User: The target is fatty acid-binding protein homolog 1 from Echinococcus granulosus.

Target sequence: MEAFLGTWKMEKSEGFDKIMERLGVDFVTRKMGNLVKPNLIVTDLGGGKYKMRSESTFKTTECSFKLGEKFKEVTPDSREVASLITVENGVMKHEQDDKTKVTYIERVVEGNELKATVKVDEVVCVRTYSKVA

Starting nanobody, numbered sequentially along the chain: AVQLQASGGGFVQPGGSLRLSCAASGFTVSTFIEGWFRQAPGKEREFVSAIFRIRGATYYADSVKGRFTISRDNSKNTVYLQMNSLRAEDTATYYCAAENVGTGRGRAPGYWGQGTQVTVSS

The predicted pose of the binder on its target:
């Protein structure tokens, strides 16, 4: 988890509209949501608990979690999902289950770059962040 | 019920200007965003501009940046699109759209107004 801590500015997002479409997000929400590039803030809350916050001019969402323990998360498109986050061999694996589809997110840090690969079925989105602090 | 009424379309020569209006009713409080989309015959509906009410942020498609300005009059619950330096490729039916952000129960619903025609031709 230490490698993931900090504030990450989104630099690129490729394929996010198709992910949202696969998840059944309506046309207006997809187009509005694709306009923003949220910052990702990962914080150590102590006691093995972490907070992950997505901030944009559109919407701010956050969740708190312990690795390996399921938790409830509300997505930016307002879905309530059952989530699980683990870290294996330096890869953060994040699952979001909305009871119809499971979204798999893998995050990897190399230097000052965080790469998030989002998958739903065969649809893939790649989001790239740079560290701000 | 949520209602969006778009107006202000018309015929204009290239280089001309128009101002579109979108009056909204039936929304509660300042938690929604509003935007403009357009559709030319035989084309897919495309994003033009958006304004986020709570934070006031504005967004523009690259094709209209510097020519179009979106603004909001909260006292009239109306969003405006000032379109300057119009080109033939701006010809389309323009739709206003809105979303009530922050409902918290599933996906926020999207709403569409009736379209208003903009025709740019010499």
């Amino acid at each position: 988890m230490e490698a993931f801590l900090g504030t990450w500015k989104m630099e690129k997002s490729e394929g996010f509209d198709k992910i949202m479409e696969r998840l059944g997000v309506d046309f207006v929400t997809r187009k509005m949501g694709n306009l923003v590039k949220p910052n990702l803030i990962v914080t150590d809350l102590g006691g093995g608990k972490y907070k992950m916050r997505s901030e944009s001019t559109f919407k701010t969402t956050e969740c708190s979690f312990k690795l390996g323990e399921k938790f409830k998360e509300v997505t930016p498109d307002s879905r309530e999902v059952a989530s699980l986050i683990t870290v294996e061999n330096g890869v953060m694996k994040h699952e979001q289950d909305d009871k119809t589809k499971v979204t798999y997110i893998e995050r990897v840090v190399e230097g000052n770059e965080l790469k998030a690969t989002v998958k739903v079925d065969e649809v893939v989105c790649v989001r790239t962040y740079s560290k701000v602090a | 019920a949520v209602q969006l009424q778009a107006s202000g379309g018309g015929f204009v020569q290239p280089g001309g200007s128009l101002r579109l209006s979108c009056a909204a009713s039936g929304f509660t409080v300042s938690t929604f965003i509003e935007g403009w989309f357009r559709q030319a015959p035989g084309k897919e509906r495309e994003f033009v501009s958006a304004i986020f009410r709570i934070r006031g942020a504005t967004y523009y498609a690259d094709s209209v940046k510097g020519r179009f300005t979106i603004s909001r009059d909260n006292s009239k619950n109306t969003v405006y699109l000032q379109m300057n330096s119009l080109r033939a490729e701006d010809t389309a039916t323009y739709y206003c759209a809105a979303e009530n952000v922050g409902t918290g129960r599933g996906r926020a619903p999207g709403y569409w107004g009736q379209g208003t025609q903009v025709t740019v031709s010499s």

Reply: All structures and binding effects here are predictions from modelled interfaces, not measurements.

User: Does G to R at position 110 push the binder's affinity up or down?

Reply: Neither direction, by prediction. With or without this CDR3 substitution, the binder finds no reliable placement on the target, so there are no contacts to compare. The starting design remains the template, the sequence each new candidate is built on.

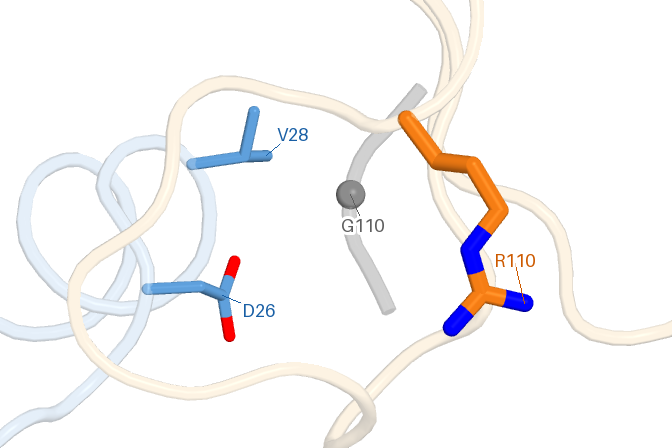
G to R at position 110, with the old residue in gray, the new in orange, and target D26 and V28 in blue. Only one of the repeated predictions is pictured each time, with dashes for its possible hydrogen bonds; the discussion ignores those that don't recur across predictions.

User: Is the candidate with E to V at position 99 a stronger binder?

Reply: Yes, it is predicted to be far stronger. The binder now settles into a defined pose, with V99 in CDR3 against the target's helical residues V28, T29 and M32. This largely nonpolar patch probably suits valine much better than a charged glutamate, which is costly to bury. This candidate becomes the template.

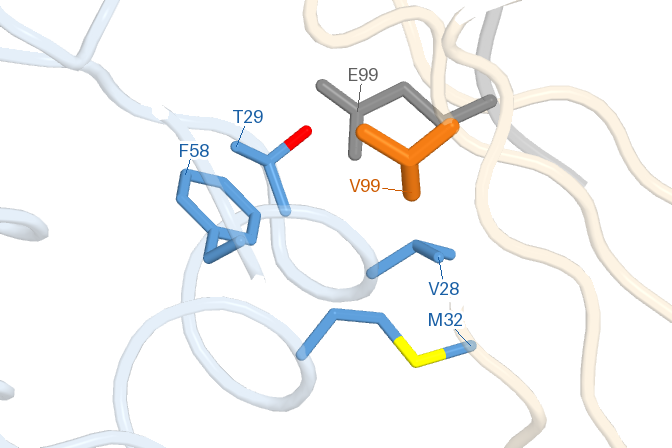
E to V at position 99, with target V28, T29, M32 and F58.

User: What would you expect from A to I at position 97?

Reply: Expect much weaker binding. The binder's A97 rests against target V28, and with isoleucine there is no longer a dependable pose. The likely reason is too little room for a larger, branched side chain. A97 stays.

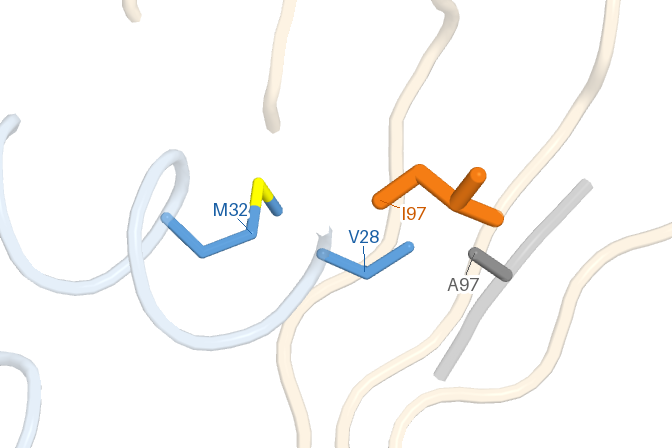
A to I at position 97, with target V28 and M32.

User: Classify binding after V to L at position 99 as increased, decreased or unchanged.

Reply: Decreased, in the prediction. Leucine keeps target T29 and M32 but trades V28 for F58, and the binder shifts. New contacts form, including binder R45 with target F27, while binder A50, F52 and I54 part from target M32, L35 and T57, respectively. The longer side chain seems to displace CDR2, so V99 stays.

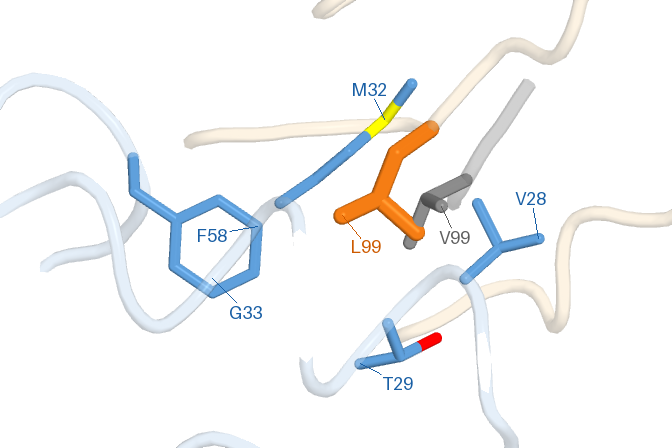
V to L at position 99, with target V28, T29, M32 and F58.

User: Could F to L at position 52 cost the binder some of its grip?

Reply: Yes, the predicted grip loosens. F52 in CDR2 spans target L35, V36, T57 and F58, whereas leucine reaches only T57 and F58. Contacts elsewhere come and go, but the broad ring appears to cover this hydrophobic surface better. The template keeps F52.

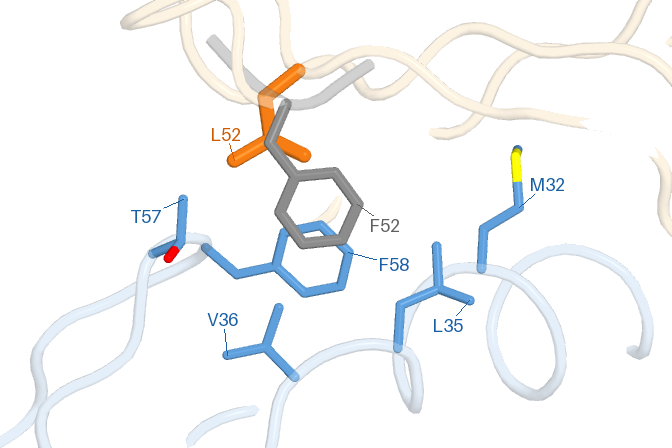
F to L at position 52, with target L35, V36, T57 and F58.

User: Should T to Y at position 103 go into the affinity-maturation round?

Reply: It's optional, as predicted binding is about the same. T103 in CDR3 has no lasting contact, while Y103 makes backbone hydrogen bonds to target K59 and S78. That gain may be offset at target M32, which picks up binder F52 but loses F37, A50 and V99. The template is unchanged.

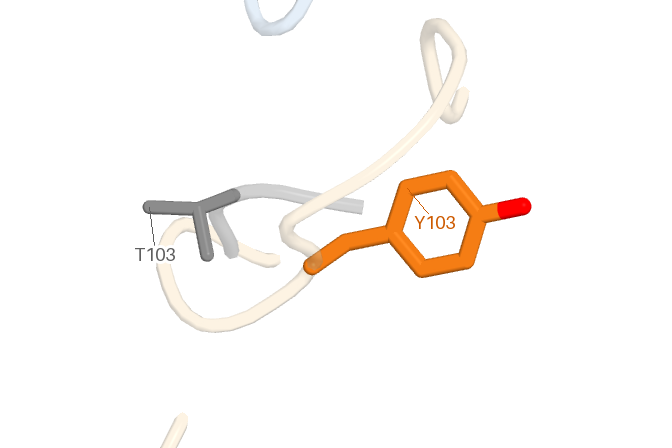
T to Y at position 103, with the old binder laid onto the new pose.

User: I'd welcome your opinion on whether P to K at position 109 moves affinity up or down.

Reply: Up, the predictions say. Proline only grazes target D26, and lysine only grazes D26 and T29. The gains lie elsewhere in CDR3: the backbone of V101 hydrogen-bonds to target S78, and A108 settles against target D77 with a hydrogen bond between their backbones. Removing the rigid proline may let the loop fit more closely. This candidate is the new template.

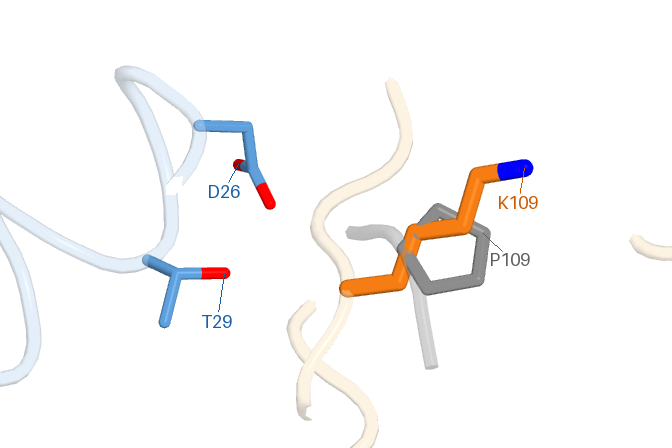
P to K at position 109, with target D26 and T29.

User: Does G to S at position 102 make a stronger binder?

Reply: No, it is modelled as slightly weaker. Glycine brushes target K59 and S78, and serine makes a backbone hydrogen bond to K59. However, binder V101 loses its hold on target F58 and S78, and binder A108 no longer nestles against target D77. The loop may need glycine's flexibility, and G102 stays.

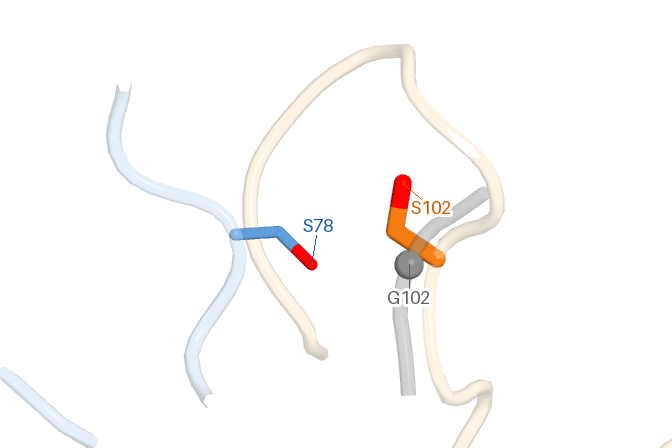
G to S at position 102, with target S78.

User: What would you expect if I to S at position 54 were applied?

Reply: Expect roughly unchanged binding. I54 in CDR2 leans on target T57, while serine has no consistent partner. Binder A57 also loses that contact, but binder R55 takes it up and hydrogen-bonds to the backbone of target S56, which may compensate. The template keeps I54.

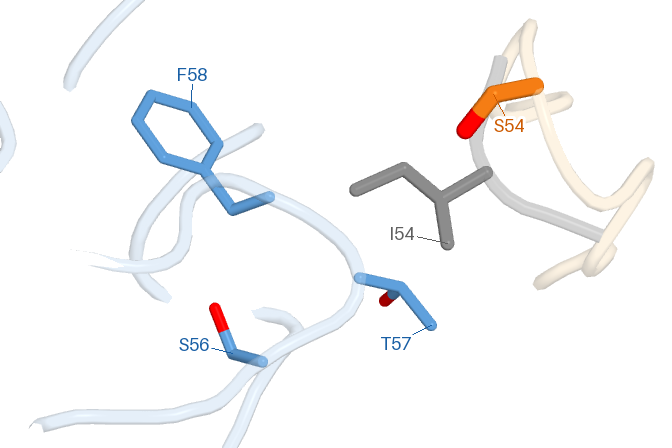
I to S at position 54, with target S56, T57 and F58.

User: How would you classify binding after V to W at position 99?

Reply: Sharply decreased, as computed. Tryptophan hydrogen-bonds to target T29, keeps M32 and reaches F58, but gives up V28. Despite gains elsewhere, binder A50 leaves target M32, and binder F52 and I54 leave target T57. As with leucine, extra bulk here appears to pry CDR2 away. V99 stays.

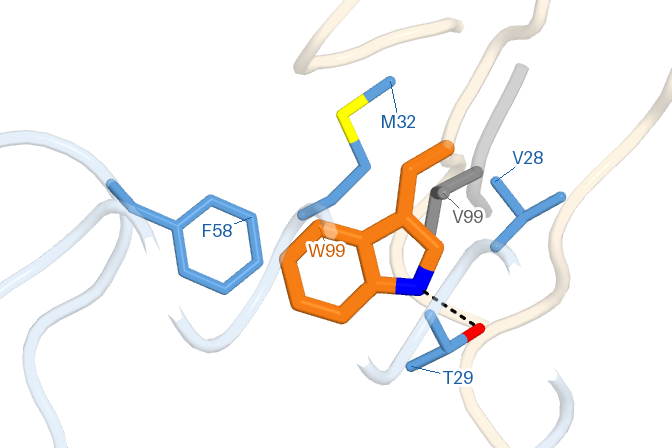
V to W at position 99, with target V28, T29, M32 and F58.

User: Could E to M at position 34 loosen the binder's grip?

Reply: No, the predicted grip tightens slightly. Either residue at this CDR1 position only skims target M32, and binder A97 loses its contact with target V28, so the contacts don't explain the gain. Removing a charge beside a nonpolar patch may help. The template now carries M34.

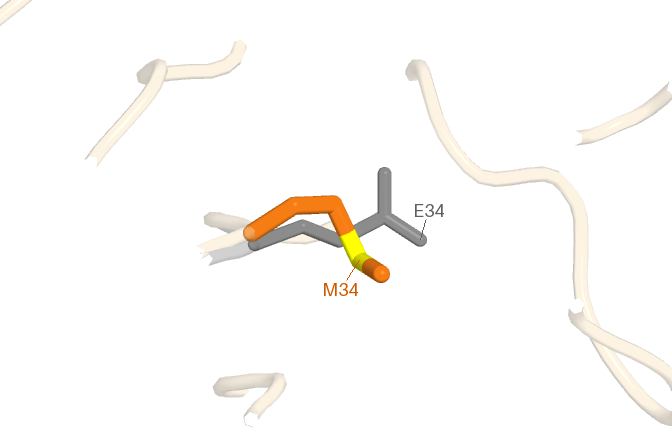
E to M at position 34, with no target residue close enough to be drawn.

User: Does I to Y at position 54 belong in affinity maturation?

Reply: It's optional, since computed binding seems unaffected. Tyrosine gives up isoleucine's contact with target T57 and finds no stable replacement. Together with the serine candidate, this suggests that the contact contributes little. The template stays as it is.

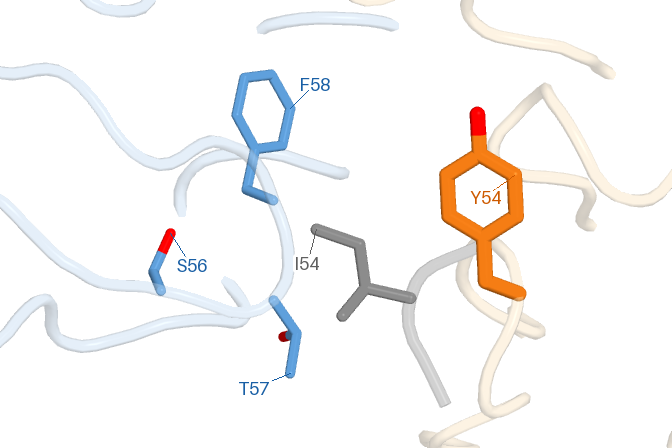
I to Y at position 54, with target S56, T57 and F58.

User: In your opinion, does V to F at position 101 send affinity up or down?

Reply: Down, by prediction. Both residues lie against target F58 and K59 and make a backbone hydrogen bond to S78. The candidate even adds contacts, including a salt bridge from binder R105 to target E80, so the contacts leave the decline unexplained. V101 is retained.

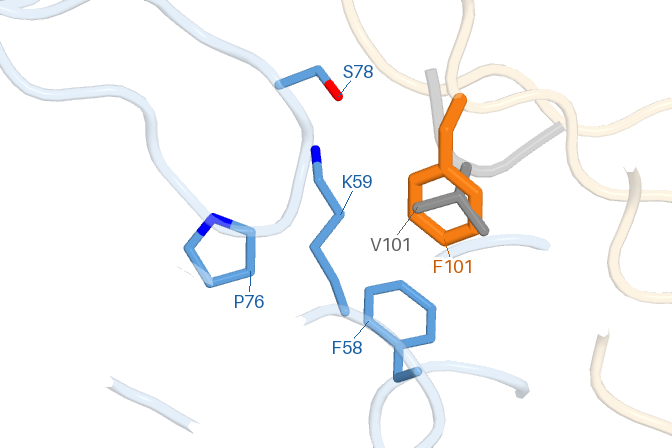
V to F at position 101, with target F58, K59, P76 and S78.

User: Is the binder stronger with G to L at position 102?

Reply: No, the prediction is that it's probably weaker. In the current template, G102 makes a backbone hydrogen bond to target S78. Leucine holds no steady contact, and binder V101 loses its own bond to S78. As with serine, adding a side chain may disturb the loop's shape. G102 stays.

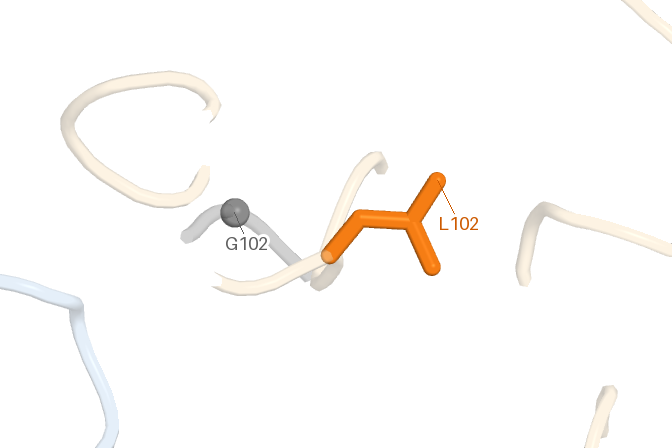
G to L at position 102, with the old binder laid onto the new pose.

User: What should I expect from F to H at position 52?

Reply: Expect weaker binding. Histidine stays against target T57 and F58 and adds hydrogen bonds to them, but loses phenylalanine's contacts with M32, L35 and V36. Binder I33 and I54 also lose contacts. Polar bonds apparently cannot make up for the missing hydrophobic coverage, so F52 stays.

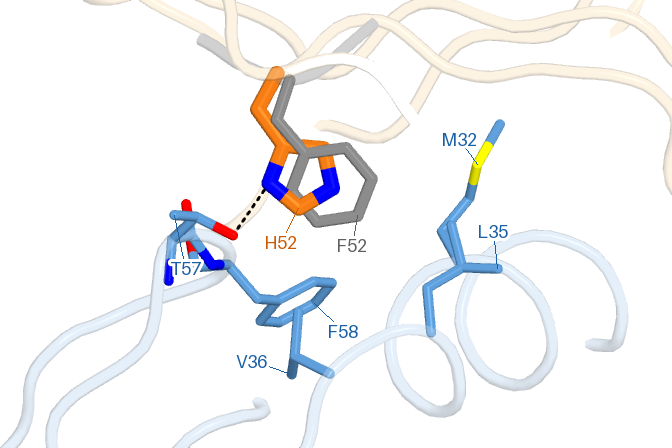
F to H at position 52, with target M32, L35, V36, T57 and F58.

User: Which candidate ranks highest overall?

Reply: The one combining E to V at position 99, P to K at position 109 and E to M at position 34. It is predicted to bind far better than the starting design, with a confidently modelled interface.

Its sequence: AVQLQASGGGFVQPGGSLRLSCAASGFTVSTFIMGWFRQAPGKEREFVSAIFRIRGATYYADSVKGRFTISRDNSKNTVYLQMNSLRAEDTATYYCAAVNVGTGRGRAKGYWGQGTQVTVSS

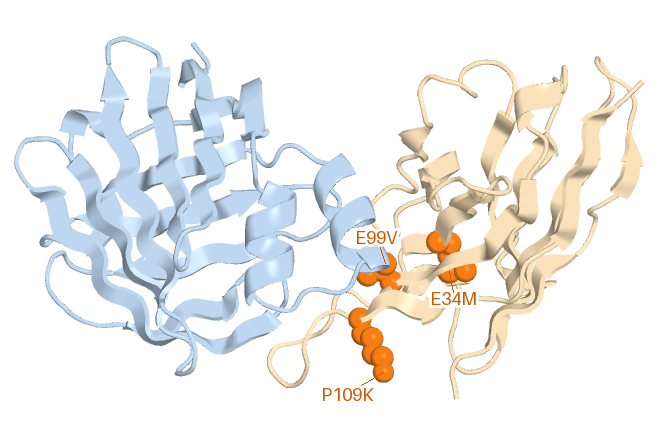
The whole final complex, with the target pale blue, the binder pale orange and the side chains that differ from the start as orange spheres.

User: What does this target want from a binder?

Reply: The predictions favor a closely fitted nonpolar surface over the target's helical F27, V28, M32 and L35 and its loop residue F58. On the binder, that means a compact valine at 99, a broad hydrophobic ring at 52 and a small residue at 97, with methionine slightly preferred to glutamate at 34. Binder I33 and framework F37, F47 and W112 also cover this surface, though no candidate tests them.

At target D77 and S78, the predictions favor hydrogen bonds from the CDR3 backbone, with valine at 101, glycine at 102 and lysine rather than proline at 109. Binder R107 adds a salt bridge to target D77. Binder positions 54 and 103 tolerate the substitutions tried.

They disfavor glutamate at 99, extra bulk at 97, 99, 101 or 102, and a smaller or more polar side chain at 52, even where the substitution adds hydrogen bonds.